Tuning a nanobody against a Bacteroidota nitroreductase domain protein

The target is a nitroreductase domain-containing protein from Bacteroidota: MKNPKPKNSNDEFHPFKYPFSTKTKLNRDFKAREGDFLDVLLTRRSSQKLGYIALEGIAELLYFTNKIHSISIDDSRFLISKRTVPSAGGRHPVDILVSMPSESARFLQYYNPIDHSLSELSISKDKQKSFFMEVNENLPIADCCLIWFSIQTKKTQSKYENAESLYWRDAGALIYCIQIVSTYLGFKSCPLGGLAIETFNSLFKTNNLISGGGILIGT

The starting nanobody, numbered sequentially rather than by an antibody scheme: EVQLVESGGGLVQPGGSLRLSCAASGRTDDDNIMGWFRQAPGQEREFVALITDTGDIIDYSDSAKGRFTISRDNAKNTVYLQMNSLKPEDTGVYFCAARNIDSNYPLYWGQGTQVTVSS

Co-folded model of the target and the binder:
């Protein structure tokens, strides 16, 4: 793995357009909770015993970890979103896919950080089943929420040569942010070690996404 | 394909007001930001204001803050720029633009509308 190097000028990049269907707007009306930051920081732990979590809890988690709250224009005329989690060059290559507990077949939803919504993906049900089976082999996902990272590597590659370490560091920062905010909200979480590479790669018709791994969220 | 049509420009005295409109057609979920830029003769286009398609994120240039207000009407797919307390330095061609936050591909531009502020 070579050192990242800023390019002299940004390469043109067109983001992958996910195939959407039903959109669900998430609640944004969250009040600050009292809490000791150091207590949250020092009590954060991974847990493999995860119970049911409702959509409202995930909406609050994503509101603080991923919702874009402001946008600026840099000197090169590119828009830079300001997010809770830092990212190299402001690129933010990690997309959030969400699967809530379901009595029927589970499915993936794209989280839109601009409008704070979940959009069901119009992708193969059989391929989604294969993906969830592979994830479930590592840790049962039963009653908890699965958050999976879909990395648009070309976002980072548009600005940096040898960008691989940068977008993996971005994914790591996001995992930590999700865990610490989960602890603050009284949830449990467990990062997953597996990438489900083959089944993830079968979900979308593109070479522009890689699997970034995921995290389970529950109570 | 996005098409943007500006209107509302004109000649106004210092201290006056104008309301610019930008009607958009052909927009998709990929074009989630609209905004206004302006260009004085011999200058590069400069940012004035932006708004997201949901309207919950708005930003202004330093020269526009407190005097200009960007808004949108989703039913008409139209973005507005209300310009108050106009100054001669606000003179220029005002362009509507649309783009995706996650892309560095070129902004879609309208044809522009002339704003002239002179006594």
């Amino acid at each position: 793995m070579k050192n990242p190097k800023p390019k002299n000028s940004n390469d043109e990049f067109h983001p992958f357009k996910y195939p959407f269907s039903t959109k669900t707007k998430l609640n944004r009306d969250f009040k600050a909770r009292e809490g000791d930051f150091l207590d949250v920081l020092l009590t954060r732990r991974s847990s493999q015993k995860l119970g049911y979590i409702a959509l409202e809890g995930i909406a609050e988690l994503l509101y603080f970890t991923n919702k874009i709250h402001s946008i600026s224009i840099d000197d090169s005329r590119f828009l830079i979103s300001k997010r809770t989690v830092p990212s190299a060059g402001g690129r933010h290559p990690v997309d959030i896919l969400v699967s809530m507990p379901s009595e029927s077949a589970r499915f993936l939803q794209y989280y839109n950080p601009i409008d704070h919504s979940l959009s069901e993906l119009s992708i193969s049900k059989d391929k989604q089943k294969s993906f969830f089976m592979e994830v479930n082999e590592n840790l049962p996902i039963a009653d908890c929420c699965l958050i999976w990272f879909s990395i648009q590597t070309k976002k980072t590659q548009s600005k940096y040569e040898n960008a691989e370490s940068l977008y993996w560091r971005d994914a790591g920062a996001l995992i930590y942010c999700i865990q610490i905010v989960s602890t603050y909200l009284g949830f449990k979480s467990c990062p997953l070690g597996g990438l489900a590479i083959e089944t993830f790669n079968s979900l979308f018709k593109t070479n522009n996404l890689i699997s970034g791994g995921g995290i389970l969220i529950g109570t | 394909e996005v098409q943007l049509v500006e209107s509302g420009g004109g000649l106004v005295q210092p201290g006056g007001s104008l309301r610019l409109s930008c009607a958009a057609s052909g927009r998709t979920d990929d074009d989630n930001i609209m905004g206004w830029f302006r260009q004085a003769p011999g200058q590069e286009r400069e940012f004035v204001a932006l708004i997201t398609d949901t309207g919950d994120i708005i930003d202004y240039s330093d020269s526009a803050k407190g005097r200009f207000t960007i808004s949108r009407d989703n039913a008409k797919n139209t973005v507005y720029l209300q310009m108050n307390s106009l100054k001669p330095e606000d003179t220029g061609v005002y362009f509507c633009a649309a783009r995706n936050i996650d892309s560095n591909y070129p902004l879609y531009w309208g044809q522009g509308t002339q704003v002239t502020v002179s006594s």

Every structure and binding effect described here is a computational prediction, not a measurement.

Do D102S and S103N make this binder stickier? In its CDR3 loop, Asp102 rests against target Pro15 and forms a salt bridge with Lys155, while Ser103 hydrogen-bonds to the backbone of target Phe13.

No, the mutant is predicted to be less sticky, so the starting design remains the current lead. The binder shifts, and both new residues only graze the target. Giving up the salt bridge and hydrogen bond for so little is the likely cost.

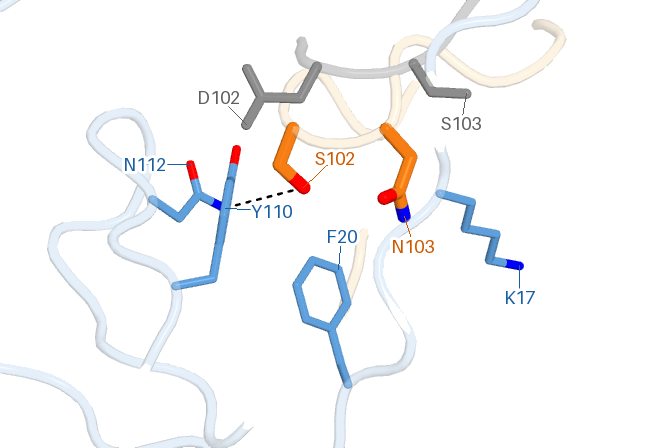
D102S and S103N near target Lys17, Phe20, Tyr110 and Asn112, with old side chains gray, new ones orange and target residues blue. Here and below, any dashes link polar atoms that lie close in one sampled model; the description keeps to bonds found in a majority of the models.

Which way does binding move with I33S in CDR1 and L50Y in CDR2? Ile33 lies against target Leu79, and Leu50 against target Ile73.

Sharply downward, by prediction. The mutant cannot be placed reliably on the target, so there are no contacts to explain the result. Possibly serine is too polar, or tyrosine too bulky, for this greasy patch.

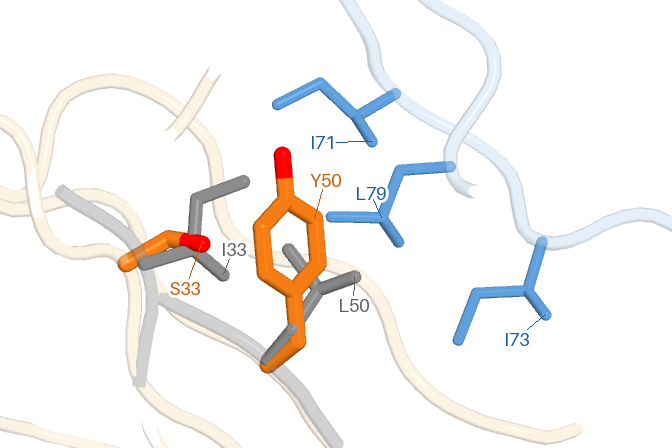
I33S and L50Y laid onto the earlier pose, near target Ile71, Ile73 and Leu79.

Is the CDR3 pair R99F and N104G a gain or a loss? Arg99 touches target Leu79 and hydrogen-bonds to the Arg77 backbone. Asn104 bonds to the backbones of target Asp11 and Phe13 and lies against Glu12, Phe13 and Phe78.

A predicted gain, and this becomes the current lead. Phe99 covers target Ile73 and Leu79, and Gly104 forms a backbone-to-backbone hydrogen bond with that same leucine. An aromatic ring suits these hydrophobic neighbors, and glycine may let the loop draw closer, though neither swap can be credited alone.

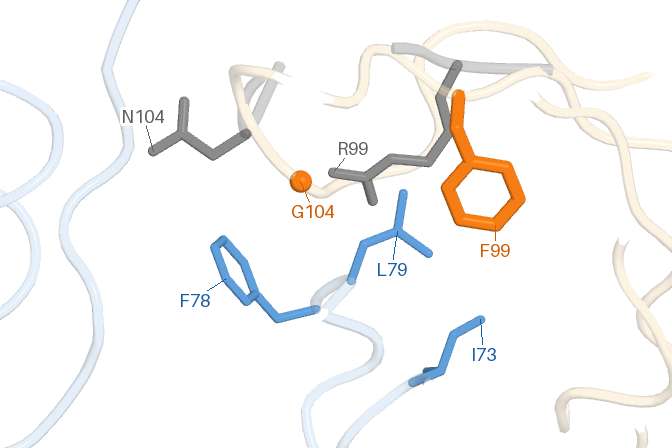
R99F and N104G beside target Ile73, Phe78 and Leu79.

Would the binder hold on more firmly with I57T, G104P and P106H? Ile57 in CDR2 lies along the target from Ile68 to Ile71, Gly104 bonds to target Leu79, and Pro106 just brushes target Arg77.

No, the predicted hold is far weaker. The binder adopts a different pose, with Pro104 on target Ile114, His106 on target Arg77 and Thr57 without a stable partner. Threonine's smaller hydrophobic surface may contribute, but the rearrangement obscures the cause.

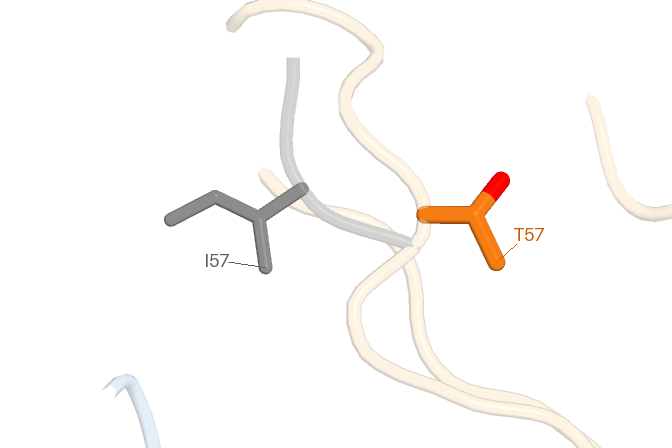
I57T, with no target residue close enough to draw.

Do D56E, F99Q and G104Q make for a stickier binder? Asp56 in CDR2 forms salt bridges with target Arg28 and Lys67. Phe99 covers target Ile73 and Leu79, and Gly104 bonds to the latter's backbone.

No, it is modelled as less sticky. Glu56 keeps the salt bridges, and Gln104 reaches target Phe13, Phe78 and Arg91. However, the backbone bond disappears and Gln99 misses target Ile73, losses that may outweigh the additions.

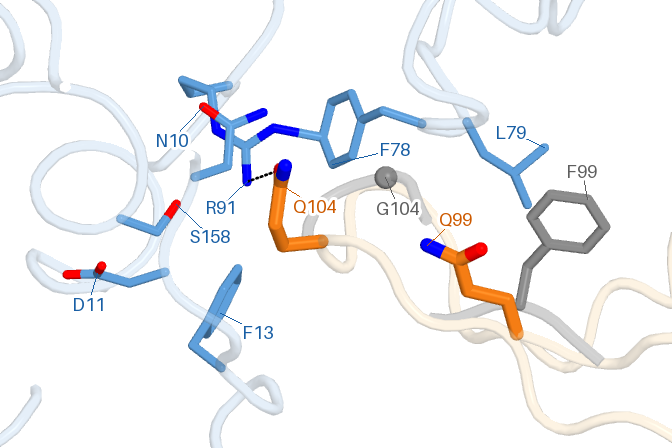
F99Q and G104Q among target Phe13, Phe78, Leu79 and Arg91.

In which direction do T54Q, D56M and G104N push binding? Thr54 in CDR2 touches target Arg28 and Asp115, Asp56 pairs with target Arg28 and Lys67, and Gly104 bonds to target Leu79.

Downward: predicted binding deteriorates. Asn104 preserves the backbone bond and adds contact with target Phe78, so suspicion falls on CDR2. There, Gln54 hardly reaches the target, and uncharged Met56 touches target Arg28 but cannot form salt bridges.

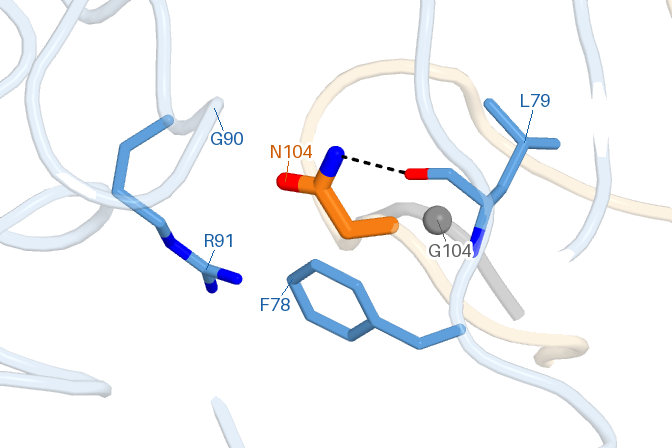
G104N near target Phe78, Leu79, Gly90 and Arg91.

Do F99I, D102W and S103V add up to a gain or a loss? Phe99 spans target Ile73 and Leu79, Asp102 pairs with target Lys155, and both Asp102 and Ser103 lean on target Pro15.

A loss, as computed. Trp102 meets target Pro15 and Tyr110, and Val103 meets target Phe13, but the salt bridge is gone and Ile99 falls short of target Ile73. The added hydrophobic bulk apparently does not compensate.

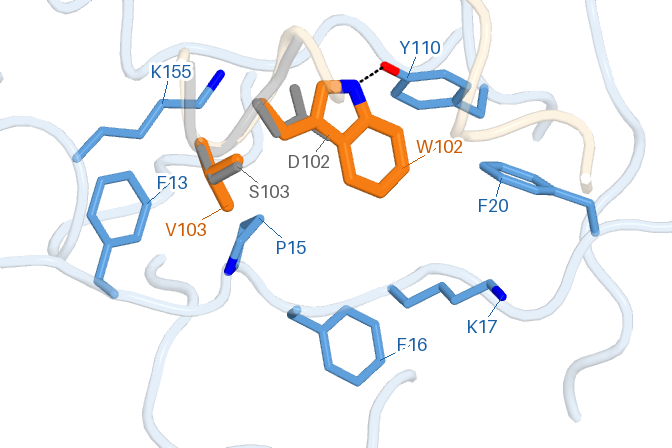
D102W and S103V near target Phe13, Pro15, Tyr110 and Lys155.

Would N32D, I57L and N100E give a firmer grip? Asn32 in CDR1 touches target Ile114, Ile57 follows target Ile68 through Ile71, and Asn100 in CDR3 has no consistent partner.

No, the predicted grip is looser. Glu100 gains a salt bridge to target Lys17, Leu57 loses target Ser70, and Asp32 still touches target Ile114. Binder Asp53 now sits near target Asp115, so repulsion between acids may contribute, though the contacts give no clear culprit.

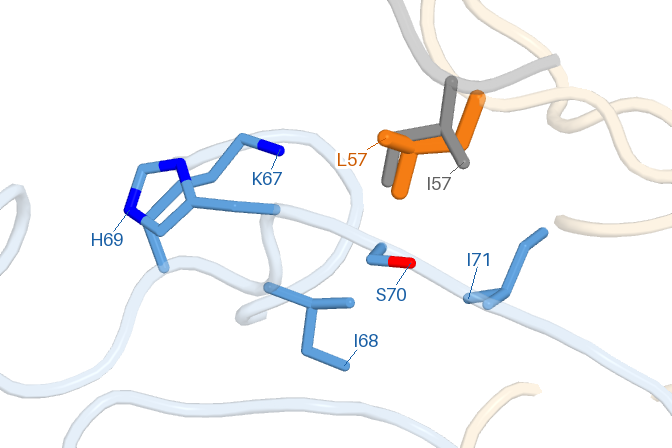
I57L along the target from Lys67 to Ile71.

Is the binder stickier with F99L, G104P and Y105F? Phe99 sits on target Ile73 and Leu79, Gly104 bonds to target Leu79, and Tyr105 touches target Phe78 and hydrogen-bonds to Asn10.

No, it is predicted to be about equally sticky, and the current lead stays. Leu99 keeps target Leu79, Pro104 meets target Phe78, and Phe105 meets target Glu12. New contacts elsewhere, including a hydrogen bond from binder Asn32 to target Asn112, may offset the lost bonds. Proline at 104 can evidently be tolerated in some combinations.

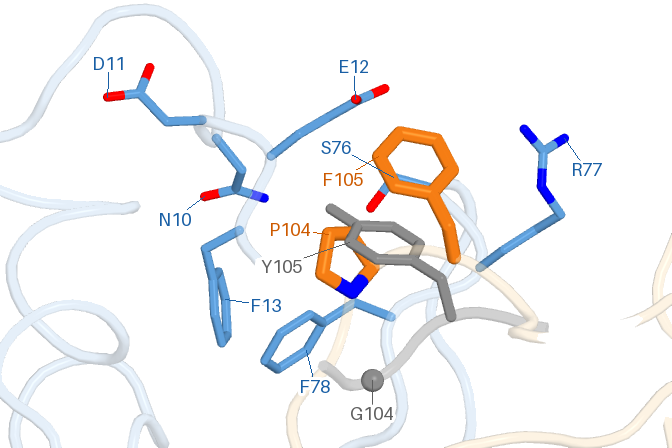
G104P and Y105F near target Asn10, Glu12, Phe13 and Phe78.

Where does binding go with I33V, T54I and D102Y? Ile33 now only skims the target, and Thr54 touches target Arg28 and Asp115. Asp102 pairs with target Lys155 but also sits near the like charge of target Asp95.

Neither up nor down, by prediction, so these swaps are not kept. Val33 contacts target Leu79 and Ile114, and Ile54 keeps threonine's partners. Tyr102 lies against target Pro15, Lys17 and Phe20, with its backbone bonding to target Lys155. The salt bridge at 102 seems replaceable, perhaps because removing the acid also relieves repulsion.

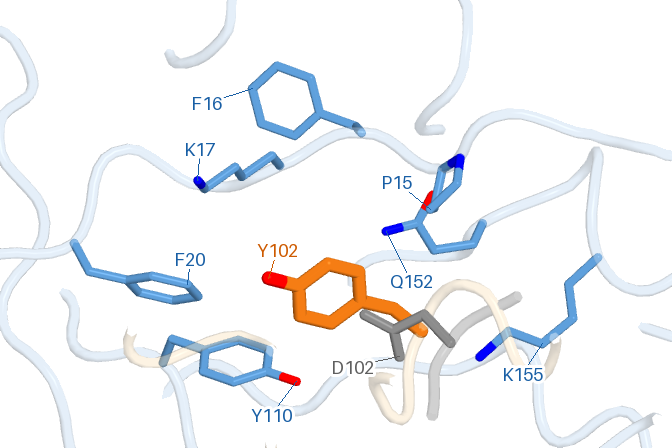
D102Y among target Pro15, Lys17, Phe20 and Lys155.

Does binding gain or lose from I57L, D102P and Y105W? Ile57 runs along target Ile68 to Ile71, Asp102 sits by target Pro15, Asp95 and Lys155, and Tyr105 contacts target Asn10 and Phe78.

It is predicted to gain, and all three swaps join the current lead. Trp105 spreads over target Asn10 through Phe13, Arg77 and Phe78, and hydrogen-bonds to the Asp11 backbone. Pro102 meets target Tyr18 and Asp95, its backbone bonding to target Lys155, while Leu57 retains target Ile68 and Ile71. The broader ring and the removal of a charge clash are both plausible contributors.

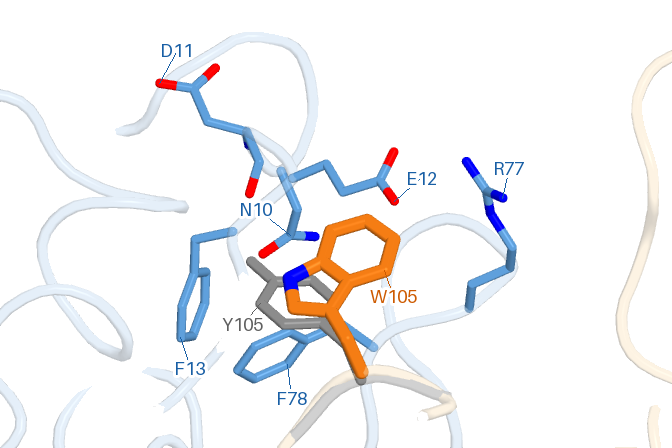
Y105W beside target Asn10 to Phe13, Arg77 and Phe78.

Would the binder cling more firmly with D29Y and P102E? The backbone of Asp29 in CDR1 bonds to target Lys23. Pro102 rests on target Tyr18 and Asp95 and bonds to Lys155.

No, less firmly in the prediction. Tyr29 finds no lasting contact. Glu102 hydrogen-bonds to target Tyr110 but puts negative charge back beside target Asp95, which is probably unfavorable. Binder Asn32 also loses its hold on target Asn112, Ile114 and Asp115.

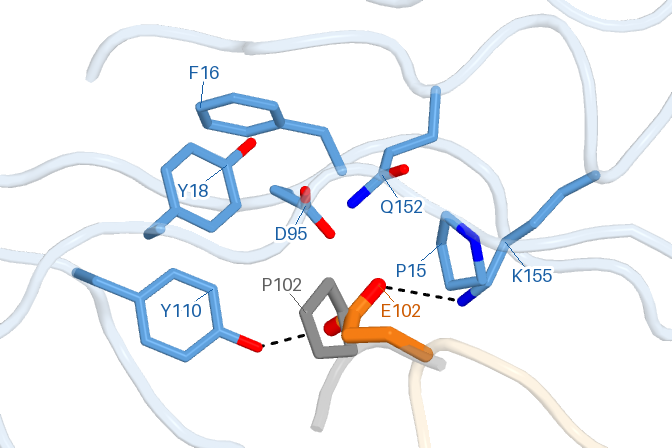
P102E near target Pro15, Asp95, Tyr110 and Lys155.

Do I33L, P102D and S103T add stickiness? Ile33 now touches target Ile71, Leu79 and Ile114, Pro102 contacts target Tyr18, Asp95 and Lys155, and Ser103 rests on target Pro15.

No, the mutant is predicted to be far less sticky. Asp102 regains the salt bridge to target Lys155 and Thr103 stays on target Pro15, but Leu33 keeps only target Leu79. The binder shifts and its Asp29 and Asn32 lose their hydrogen bonds, which may cost more than the salt bridge returns.

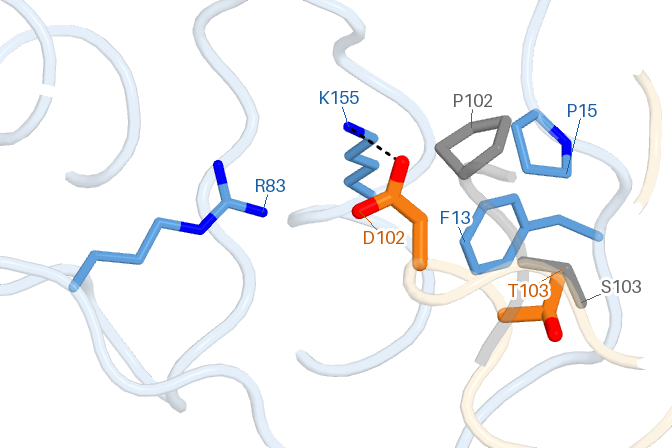
P102D and S103T near target Phe13, Pro15, Arg83 and Lys155.

Does binding rise or fall with L57P, F99I and G104D? Leu57 touches target Ile68 and Ile71, Phe99 covers target Ile73 and Leu79, and Gly104 bonds to the target's Leu79 backbone.

Predicted binding falls steeply. The binder sits in a different pose, where Pro57 merely grazes target Arg28, Ile99 touches target Leu79 and Asp104 pairs with target Lys155. Proline may distort CDR2, and the new charge may draw CDR3 out of place.

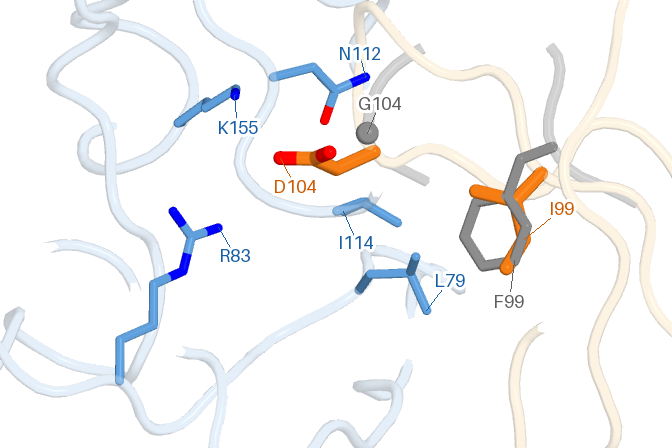
F99I and G104D near target Leu79, Arg83, Ile114 and Lys155.

Is the combination of D59P, G104D and Y108F a gain or a loss? Asp59 in CDR2 touches target Ile71 and Ser72, Gly104 bonds to target Leu79, and Tyr108 in CDR3 hydrogen-bonds to target Lys17.

A large predicted loss. The binder shifts, Pro59 only brushes target Ile68 and His69, and neither Asp104 nor Phe108 keeps a stable contact. Each swap could contribute: proline restricts the backbone, aspartate adds bulk and charge, and phenylalanine lacks tyrosine's hydroxyl.

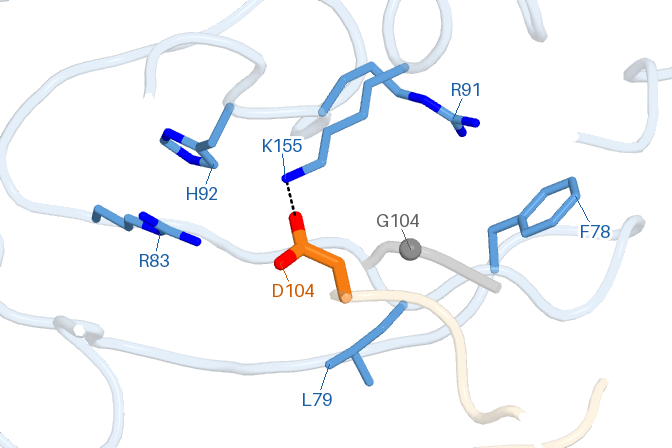
G104D with target Phe78, Leu79, Arg83 and Arg91.

Would F99R, P102G and G104R tighten the hold? Phe99 lies on target Ile73 and Leu79, Pro102 on target Tyr18 and Asp95, and Gly104 bonds to target Leu79.

No, the computed hold is much looser. In a shifted pose, Arg99 touches target Pro15 and Leu79, Arg104 forms a salt bridge with target Glu12, and Gly102 makes only glancing contacts. The new charge pair probably cannot replace the close fit lost at 99 and 102.

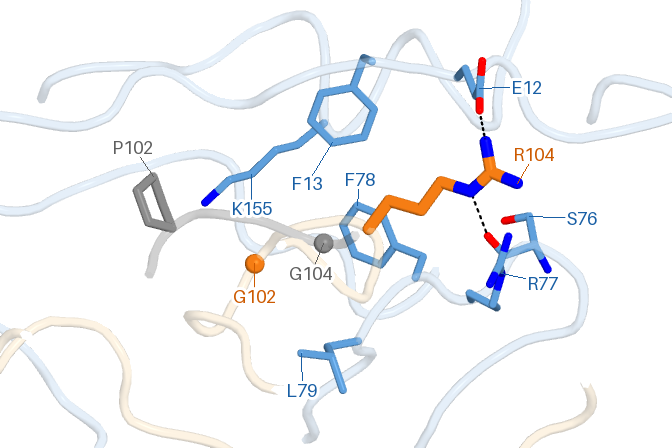
P102G and G104R near target Glu12, Ser76, Arg77 and Leu79.

Do D30S, L50V and P102S make the binder stickier? Asp30 in CDR1 pairs with target Lys17 and touches Phe20, Leu50 spans target Ile71 to Ile73, and Pro102 contacts target Tyr18, Asp95 and Lys155.

Yes, it is predicted to be stickier and becomes the current lead. Ser102 hydrogen-bonds to target Asp95 and Gln152 and touches Tyr110, while its backbone bonds to target Gln152 and Lys155. Ser30 keeps target Phe20, Val50 keeps target Ile73, and binder Asp31 takes over the salt bridge to target Lys17. A small hydroxyl seems well suited to the polar site around 102. Yet serine made none of these bonds in the first mutant, so it probably depends on the surrounding residues to position it.

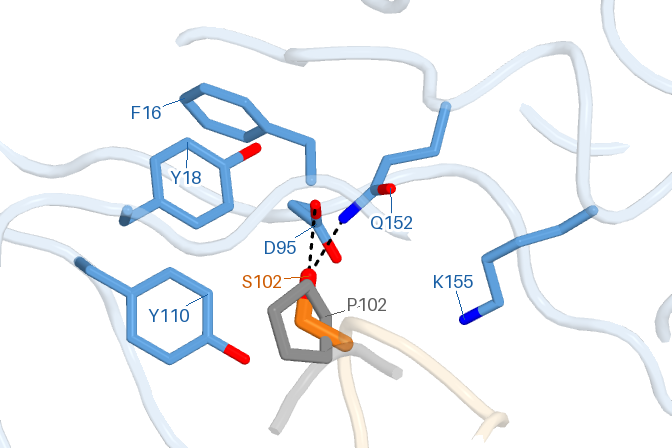
P102S among target Asp95, Tyr110, Gln152 and Lys155.

Which way do N32D, I33V and S102P take binding? Asn32 hydrogen-bonds to target Asn112 and Asp115 and touches Ile114, Ile33 rests on target Leu79, and Ser102 bonds to target Asp95, Gln152 and Lys155.

Downward, by prediction. Val33 adds target Ile114, but Asp32 loses its partners, perhaps repelled by target Asp115. Pro102 touches target Tyr18 and keeps the backbone bond to Lys155, but the bonds to target Asp95 and Gln152 are gone, another likely cost.

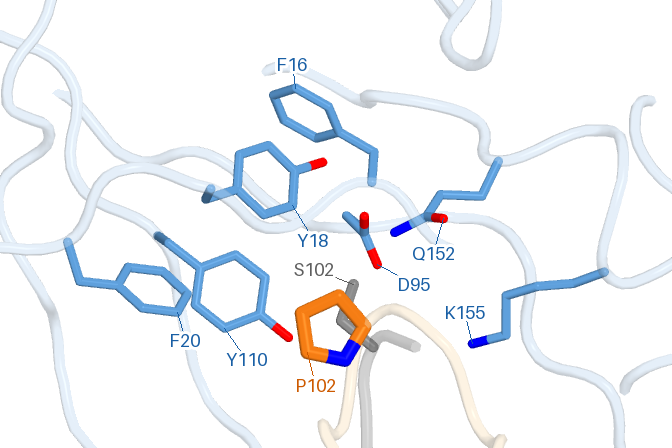
S102P near target Tyr18, Asp95, Gln152 and Lys155.

The best design overall carries D30S, L50V, I57L, R99F, D102S, N104G and Y105W. It is predicted to bind far better than the starting nanobody, and its interface is modelled with confidence.

Its sequence is: EVQLVESGGGLVQPGGSLRLSCAASGRTDSDNIMGWFRQAPGQEREFVAVITDTGDLIDYSDSAKGRFTISRDNAKNTVYLQMNSLKPEDTGVYFCAAFNISSGWPLYWGQGTQVTVSS

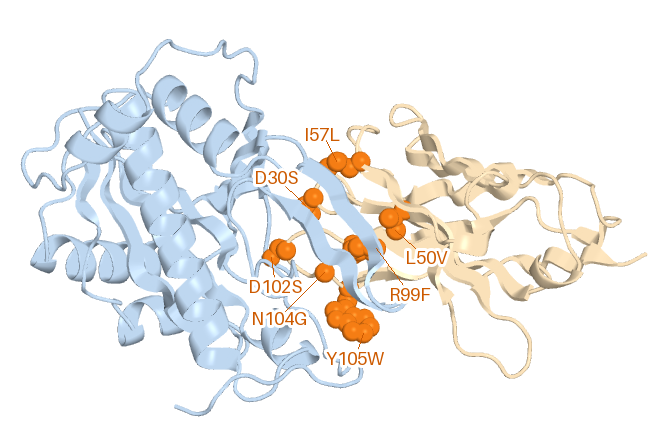
The final complex, with the target pale blue, the binder pale orange and side chains that differ from the start as orange spheres.

So what does this target want? Every mutant combines swaps, so lessons about single positions are inferences. The predictions favor hydrophobic cover for the target's Ile68, Ile71, Ile73 and Leu79, supplied by the binder's Ile33, Phe47, Val50, Leu57, Phe99 and Ile101. In CDR3 they also favor a broad aromatic at 105 against target Phe13 and Phe78, glycine at 104 bonded to the target's Leu79 backbone, and a small, neutral hydrogen bonder at 102 facing target Asp95 and Gln152. Around this core, they favor Asn32 for target Asn112 and Asp115, and a CDR1 acid together with Tyr108 for target Lys17.

The predictions disfavor mutants that put acids at binder positions 32 or 102, near the target's own aspartates, as well as those with a charge at 104, a polar residue at 99 or proline at 57 or 59. They also warn against trading a close fit for a new salt bridge, since several of the largest predicted losses include one.